# Designing a minibinder for an Eggerthellaceae nucleotidyltransferase family protein

Target sequence: MVETKIYTIDELTGMLKPIMARHNAQKAVVFGSYARGTATPQSDLDVLVYGGEGFRGRSIFAIAEELHEASGKRVDVYERSELSDASPLLEAIEAEGVTI

Starting binder: SEKEKLKKLIKEFKKLYEEVKKEYKKKAKEKGLPKYIVDDNLFRLEKAYEWFEEAEGDDMDEEEIRLFLRYLKRLREKILSQ

However plausible they seem, all structures and binding effects here are computed predictions, not measurements.

## 1. A48M

Q: The binder's Ala48, on helix 2, has no steady target contact. What does A48M do?

A: It comes out ahead in the prediction and becomes the incumbent, the design on which later variants build. Met48 reaches the target's Phe61, probably covering a nonpolar surface that alanine cannot.

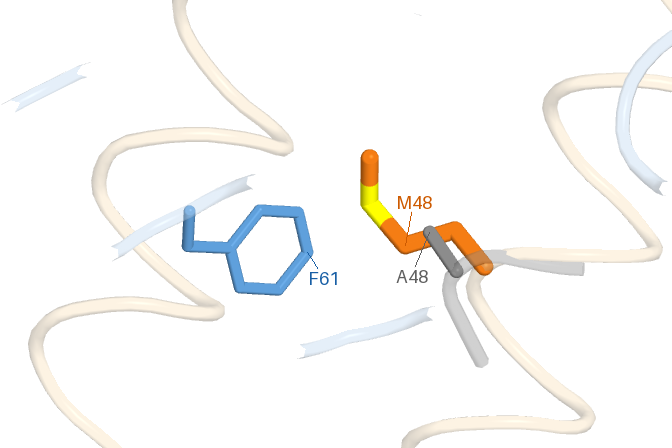
A48M beside target Phe61, with the old side chain gray, the new one orange and target residues blue. Here and below, any dashes link polar atoms that lie close in one sampled model; the discussion ignores those that don't recur across predictions.

## 2. A55L, D58N, G in place of Phe68

Q: Binder Ala55 touches target Arg58, Asp58 forms salt bridges with target Arg56 and Arg58, and Phe68 lies against target Arg58 and Phe61. How do A55L, D58N and F68G fare?

A: They bring a large predicted gain and are kept. Leu55 contacts target Arg58 and Phe61, while Asn58 and Gly68 hardly reach the target. Binder Leu67 gains contact with target Ala62 and Glu65, and binder Tyr71 hydrogen-bonds to target Glu82. Removing the bulky ring may let helix 3 settle closer, though no single replacement can be credited.

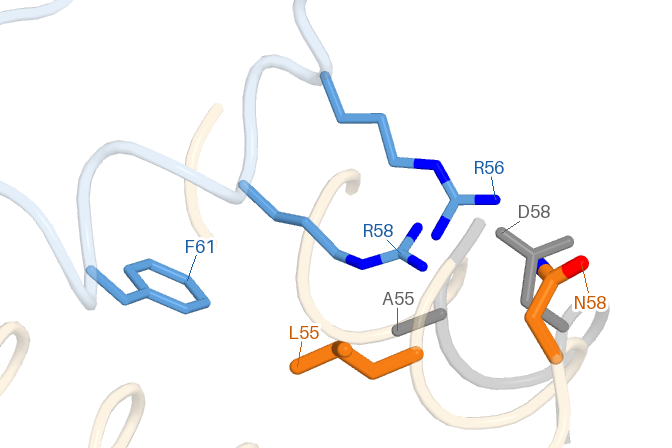
A55L and D58N with target Arg56, Arg58 and Phe61.

## 3. K47L, L67V

Q: Binder Lys47 rests against target Ser81 and Glu82, and Leu67 against target Phe61, Ala62 and Glu65. What follows from K47L and L67V?

A: A large predicted loss leaves the incumbent in place. The variant has no reliably modelled binding position, so its contacts are unknown. Valine's shorter reach and weaker preference for helices may contribute.

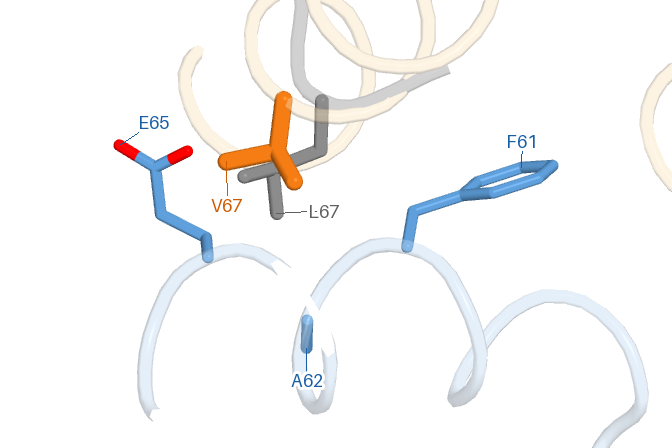
L67V with target Phe61, Ala62 and Glu65.

## 4. R44K, Y71N, K78H

Q: Binder Arg44 pairs with target Asp76 and Glu82 and hydrogen-bonds to Tyr78 and the Val77 backbone. Binder Tyr71 nestles against target Ile60, Phe61 and Ala64, bonding to Glu82 and the same backbone. Binder Lys78 pairs with target Asp44, Asp46 and Asp76. What about R44K, Y71N and K78H?

A: The variant falls far behind in the prediction and is dropped. No dependable complex emerges. The shorter side chains probably cannot sustain this network of charges and hydrogen bonds, but their separate effects are unresolved.

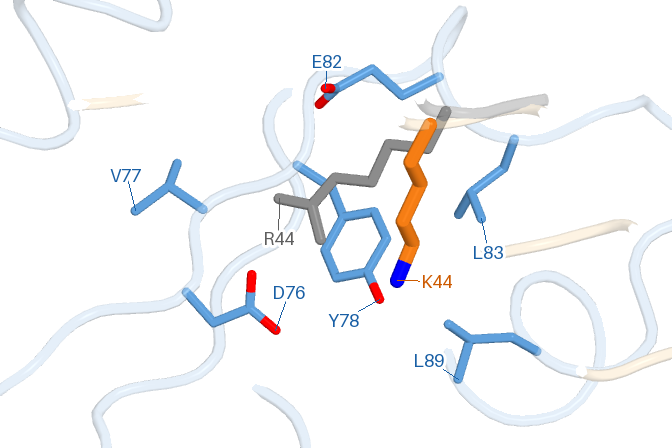
R44K, overlaid on the earlier design's pose, with target Asp76, Val77, Tyr78 and Glu82.

## 5. G68A, R74F, K78F

Q: Binder Gly68 grazes target Phe61, binder Arg74 pairs with target Glu65 and touches Val75, and binder Lys78 meets the target's aspartates. How do G68A, R74F and K78F compare?

A: They are predicted to weaken binding and are not kept. Ala68 touches target Phe61, Phe74 touches target His68 and Val75, and Phe78 touches target Asp76. The added packing apparently fails to repay the lost salt bridges.

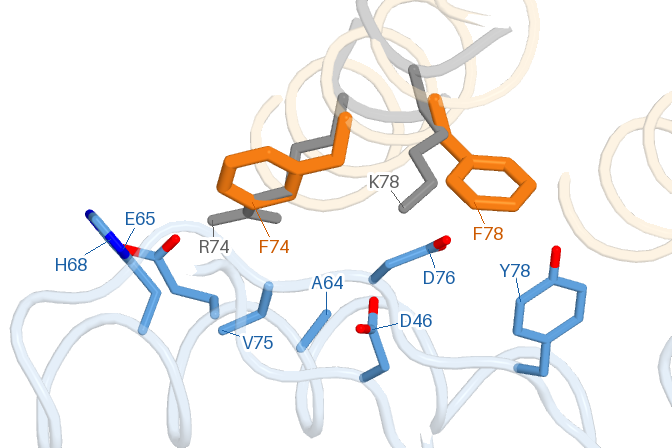
K78F and R74F with target Asp46, Glu65, His68, Val75 and Asp76.

## 6. Y36H, K47L, N58S

Q: Binder Tyr36 sits on target Pro88, Lys47 lies along target Ser81 and Glu82, and Asn58 skims target Arg58. What do Y36H, K47L and N58S do?

A: The result is a predicted loss, so the incumbent stays. The new residues keep the same partners, but binder Phe43 loses target Leu83 and Ser84. Helix 2 may sit less snugly, though the responsible replacement is unclear.

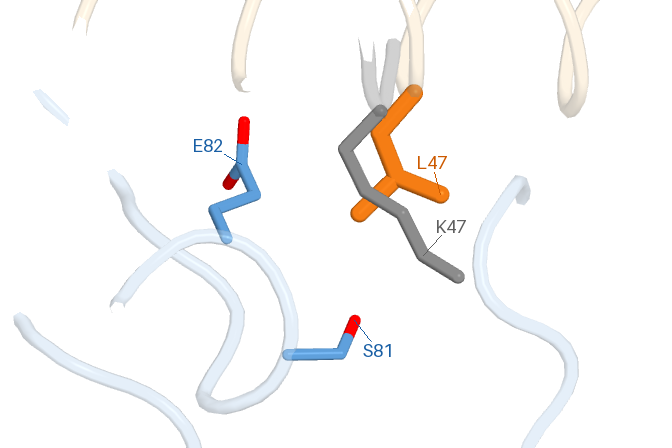
K47L with target Ser81 and Glu82.

## 7. R70I

Q: Binder Arg70 forms a salt bridge with target Glu65. What happens with R70I?

A: The prediction is about level, and Arg70 stays. Ile70 scarcely reaches Glu65. The bridge seems dispensable, perhaps because binder Arg74 also pairs with that glutamate.

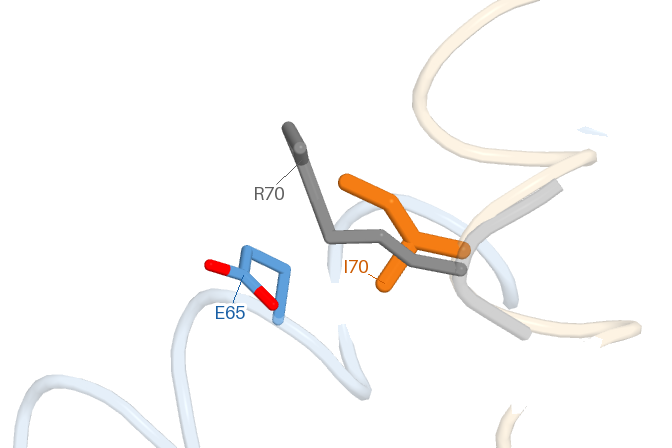
R70I with target Glu65.

## 8. D40Q, W51F

Q: Binder Asp40 hydrogen-bonds to target Ser87, while Trp51 covers target Gly57, Arg58, Ile60, Phe61, Glu79 and Glu82. How do D40Q and W51F fare?

A: The pair is predicted to strengthen binding and joins the incumbent. Gln40 keeps the Ser87 bond, touches target Leu83 and bonds to the backbone of target Glu82 and Ser84. Phe51 retains all of tryptophan's partners. Glutamine's longer reach is a plausible explanation, although the smaller ring may also fit better.

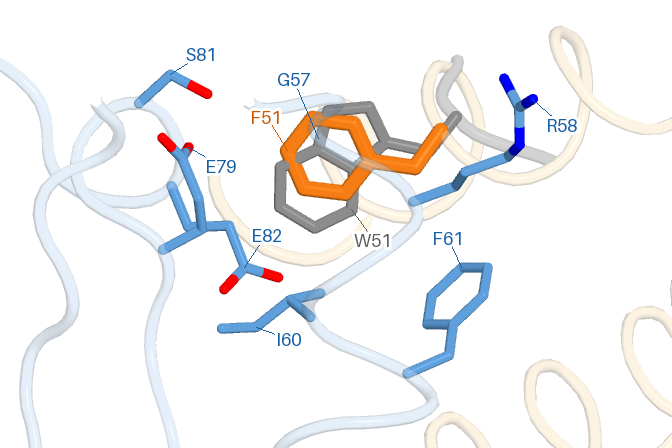
W51F with target Gly57, Arg58, Ile60, Phe61, Glu79 and Glu82.

## 9. E77W

Q: Binder Glu77 forms a salt bridge with the target's Arg74. What does E77W change?

A: Predicted binding is much the same, and Glu77 remains. Trp77 lies against that arginine, while binder Glu64 loses its bridge to target Arg58. New packing may roughly offset the lost charge pairing.

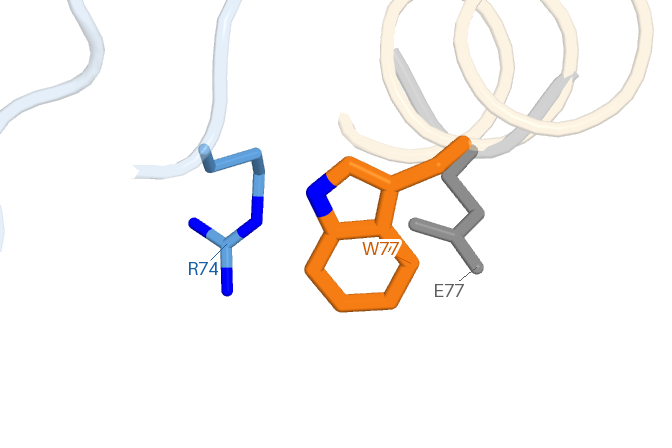
E77W with target Arg74.

## 10. R44E, K78S

Q: Binder Arg44 pairs with target Asp76 and Glu82, and Lys78 with target Asp44, Asp46 and Asp76. What comes of R44E and K78S?

A: The predicted loss is large, and both are discarded. The binder cannot be placed with confidence. Removing two positive charges and pointing a negative one at this acidic patch probably turns attraction into repulsion.

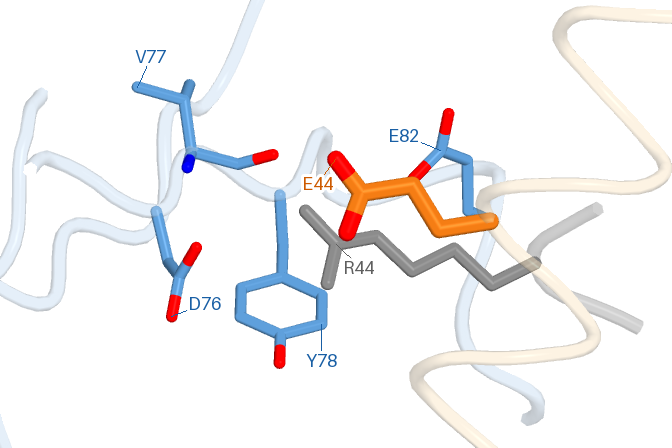
R44E with target Asp76, Val77, Tyr78 and Glu82.

## 11. L55G, N58D

Q: Binder Leu55 touches target Arg58 and Phe61, while Asn58 now has no steady contact. How do L55G and N58D compare?

A: This variant comes out ahead in the prediction and becomes the incumbent. Gly55 only brushes target Arg58, but the restored Asp58 forms a salt bridge with it, and binder Met60 moves against it. Binder Glu54 and Glu77 lose their bridges. A better fit around target Arg58 may outweigh those losses, and neither Leu55 nor Asn58 appears essential.

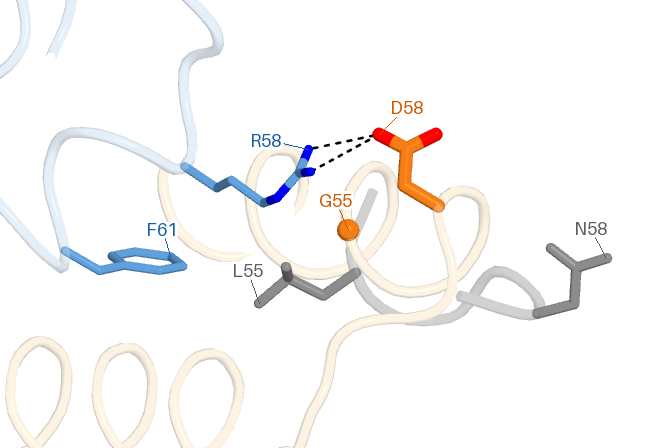
L55G and N58D with target Arg58 and Phe61.

## 12. E23D, Y71G

Q: Binder Glu23, on helix 1, has no steady target contact. Tyr71 fits against target Ile60, Phe61 and Ala64 and bonds to Val77 and Glu82. What do E23D and Y71G do?

A: They are predicted to weaken binding greatly and are dropped. Asp23 also makes no steady contact, and Gly71 keeps only a faint touch on Phe61. Losing tyrosine's ring and hydroxyl is the likelier cause.

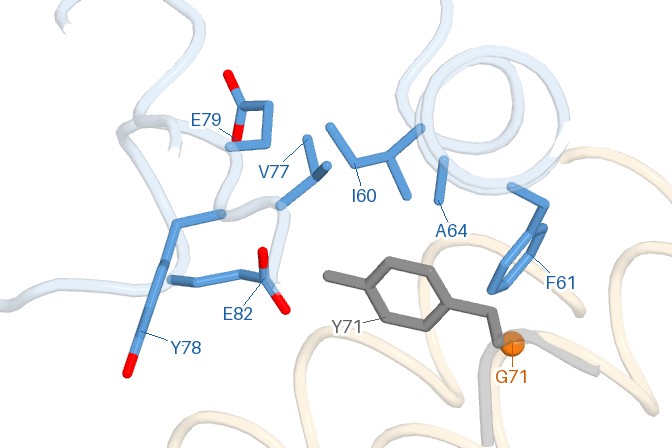
Y71G with target Ile60, Phe61, Ala64, Val77 and Glu82.

## 13. M48R, G55S

Q: Binder Met48 rests on target Phe61, and Gly55 grazes target Arg58. What follows from M48R and G55S?

A: The variant comes out behind in the prediction, and the incumbent holds. Ser55 has no steady contact. Arg48 keeps Phe61, bonds to the target's Val77 backbone and pairs with Glu82, yet binder Tyr71 loses target Ile60. Arginine may crowd the tyrosine or be costly to bury, though serine could also contribute.

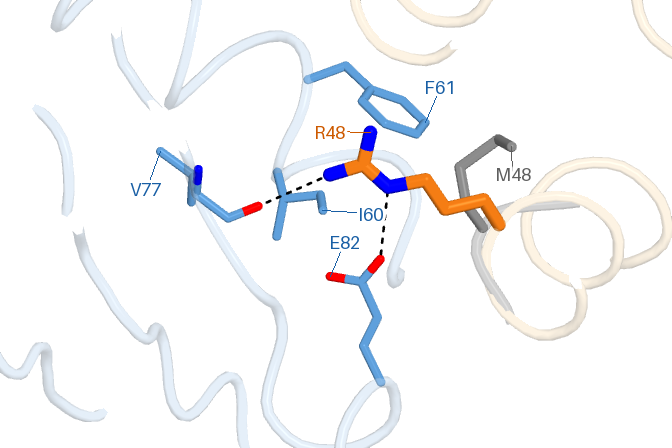
M48R with target Ile60, Phe61, Val77 and Glu82.

## 14. E64Q

Q: Binder Glu64 forms a salt bridge with target Arg58. How does E64Q fare?

A: It roughly ties in the prediction, so Glu64 stays. Gln64 makes only marginal contact with Arg58. Binder Asp58 may already supply enough negative charge there.

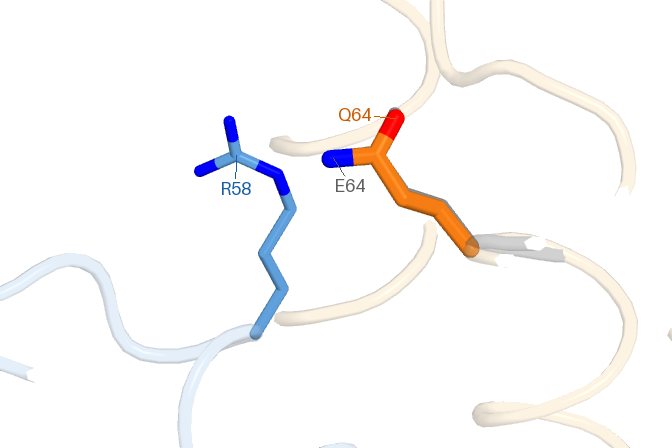
E64Q with target Arg58.

## 15. Y71F, R74H

Q: Binder Tyr71 hydrogen-bonds to target Val77 and Glu82, and binder Arg74 pairs with target Glu65. What about Y71F and R74H?

A: They give a predicted loss and are set aside. Phe71 still contacts target Ile60, Phe61 and Ala64 but lacks the hydrogen bonds. His74 trades the salt bridge for bonds to target Arg74 and the Val75 backbone. Either missing interaction could explain the result.

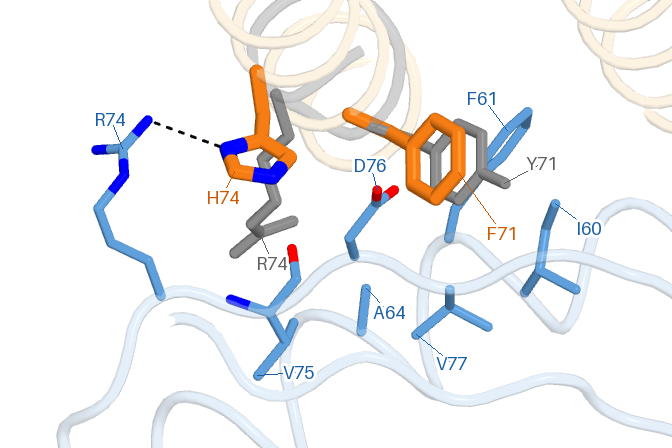
Y71F and R74H with target Ile60, Phe61, Ala64, Arg74, Val75 and Val77.

## 16. Y71L

Q: Binder Tyr71 combines packing around target Phe61 with bonds to target Val77 and Glu82. What does Y71L do alone?

A: It lands far behind in the prediction, and tyrosine stays. Leu71 touches target Ile60 and Phe61 but loses Ala64 and the hydrogen bonds. This isolated replacement suggests that nonpolar bulk alone is insufficient here.

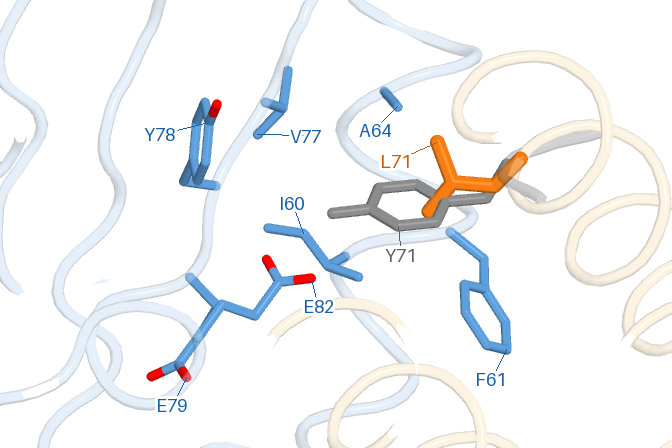
Y71L with target Ile60, Phe61, Ala64, Val77 and Glu82.

## The final design

The overall best is variant 11, far ahead of the start in the prediction. It carries D40Q, A48M, W51F, A55G and F68G, with position 58 back to aspartate.

Final sequence: SEKEKLKKLIKEFKKLYEEVKKEYKKKAKEKGLPKYIVDQNLFRLEKMYEFFEEGEGDDMDEEEIRLGLRYLKRLREKILSQ

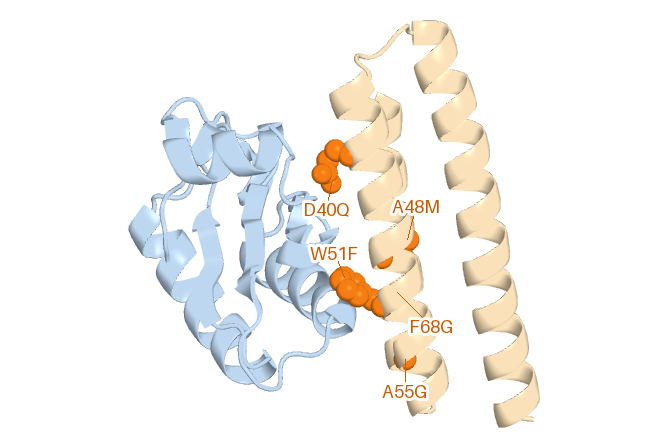
The final complex, target pale blue and binder pale orange, with side chains that differ from the start as orange spheres.

## What this target wants

The predictions favor a binder whose helices 2 and 3 surround the target's Ile60 and Phe61 with nonpolar side chains. The clearest evidence supports Met48 and Tyr71, whose hydroxyl also reaches target Val77 and Glu82. Binder Phe51 and Leu67 complete this surface. Glycines at 55 and 68, and Gln40 against the target's backbone, feature in predicted gains, though only alongside other replacements.

They also favor positive side chains at binder positions 44 and 78, facing the acidic patch around target Asp76, and at 74, facing target Glu65, although these were changed only in combinations. Binder Asp58 suits target Arg58, while the salt bridges from binder positions 64, 70 and 77 each appear optional.

The predictions argue against replacing binder Tyr71, stripping or reversing the positive charges at the acidic patch and, less certainly, putting arginine at 48 or leucine at 47.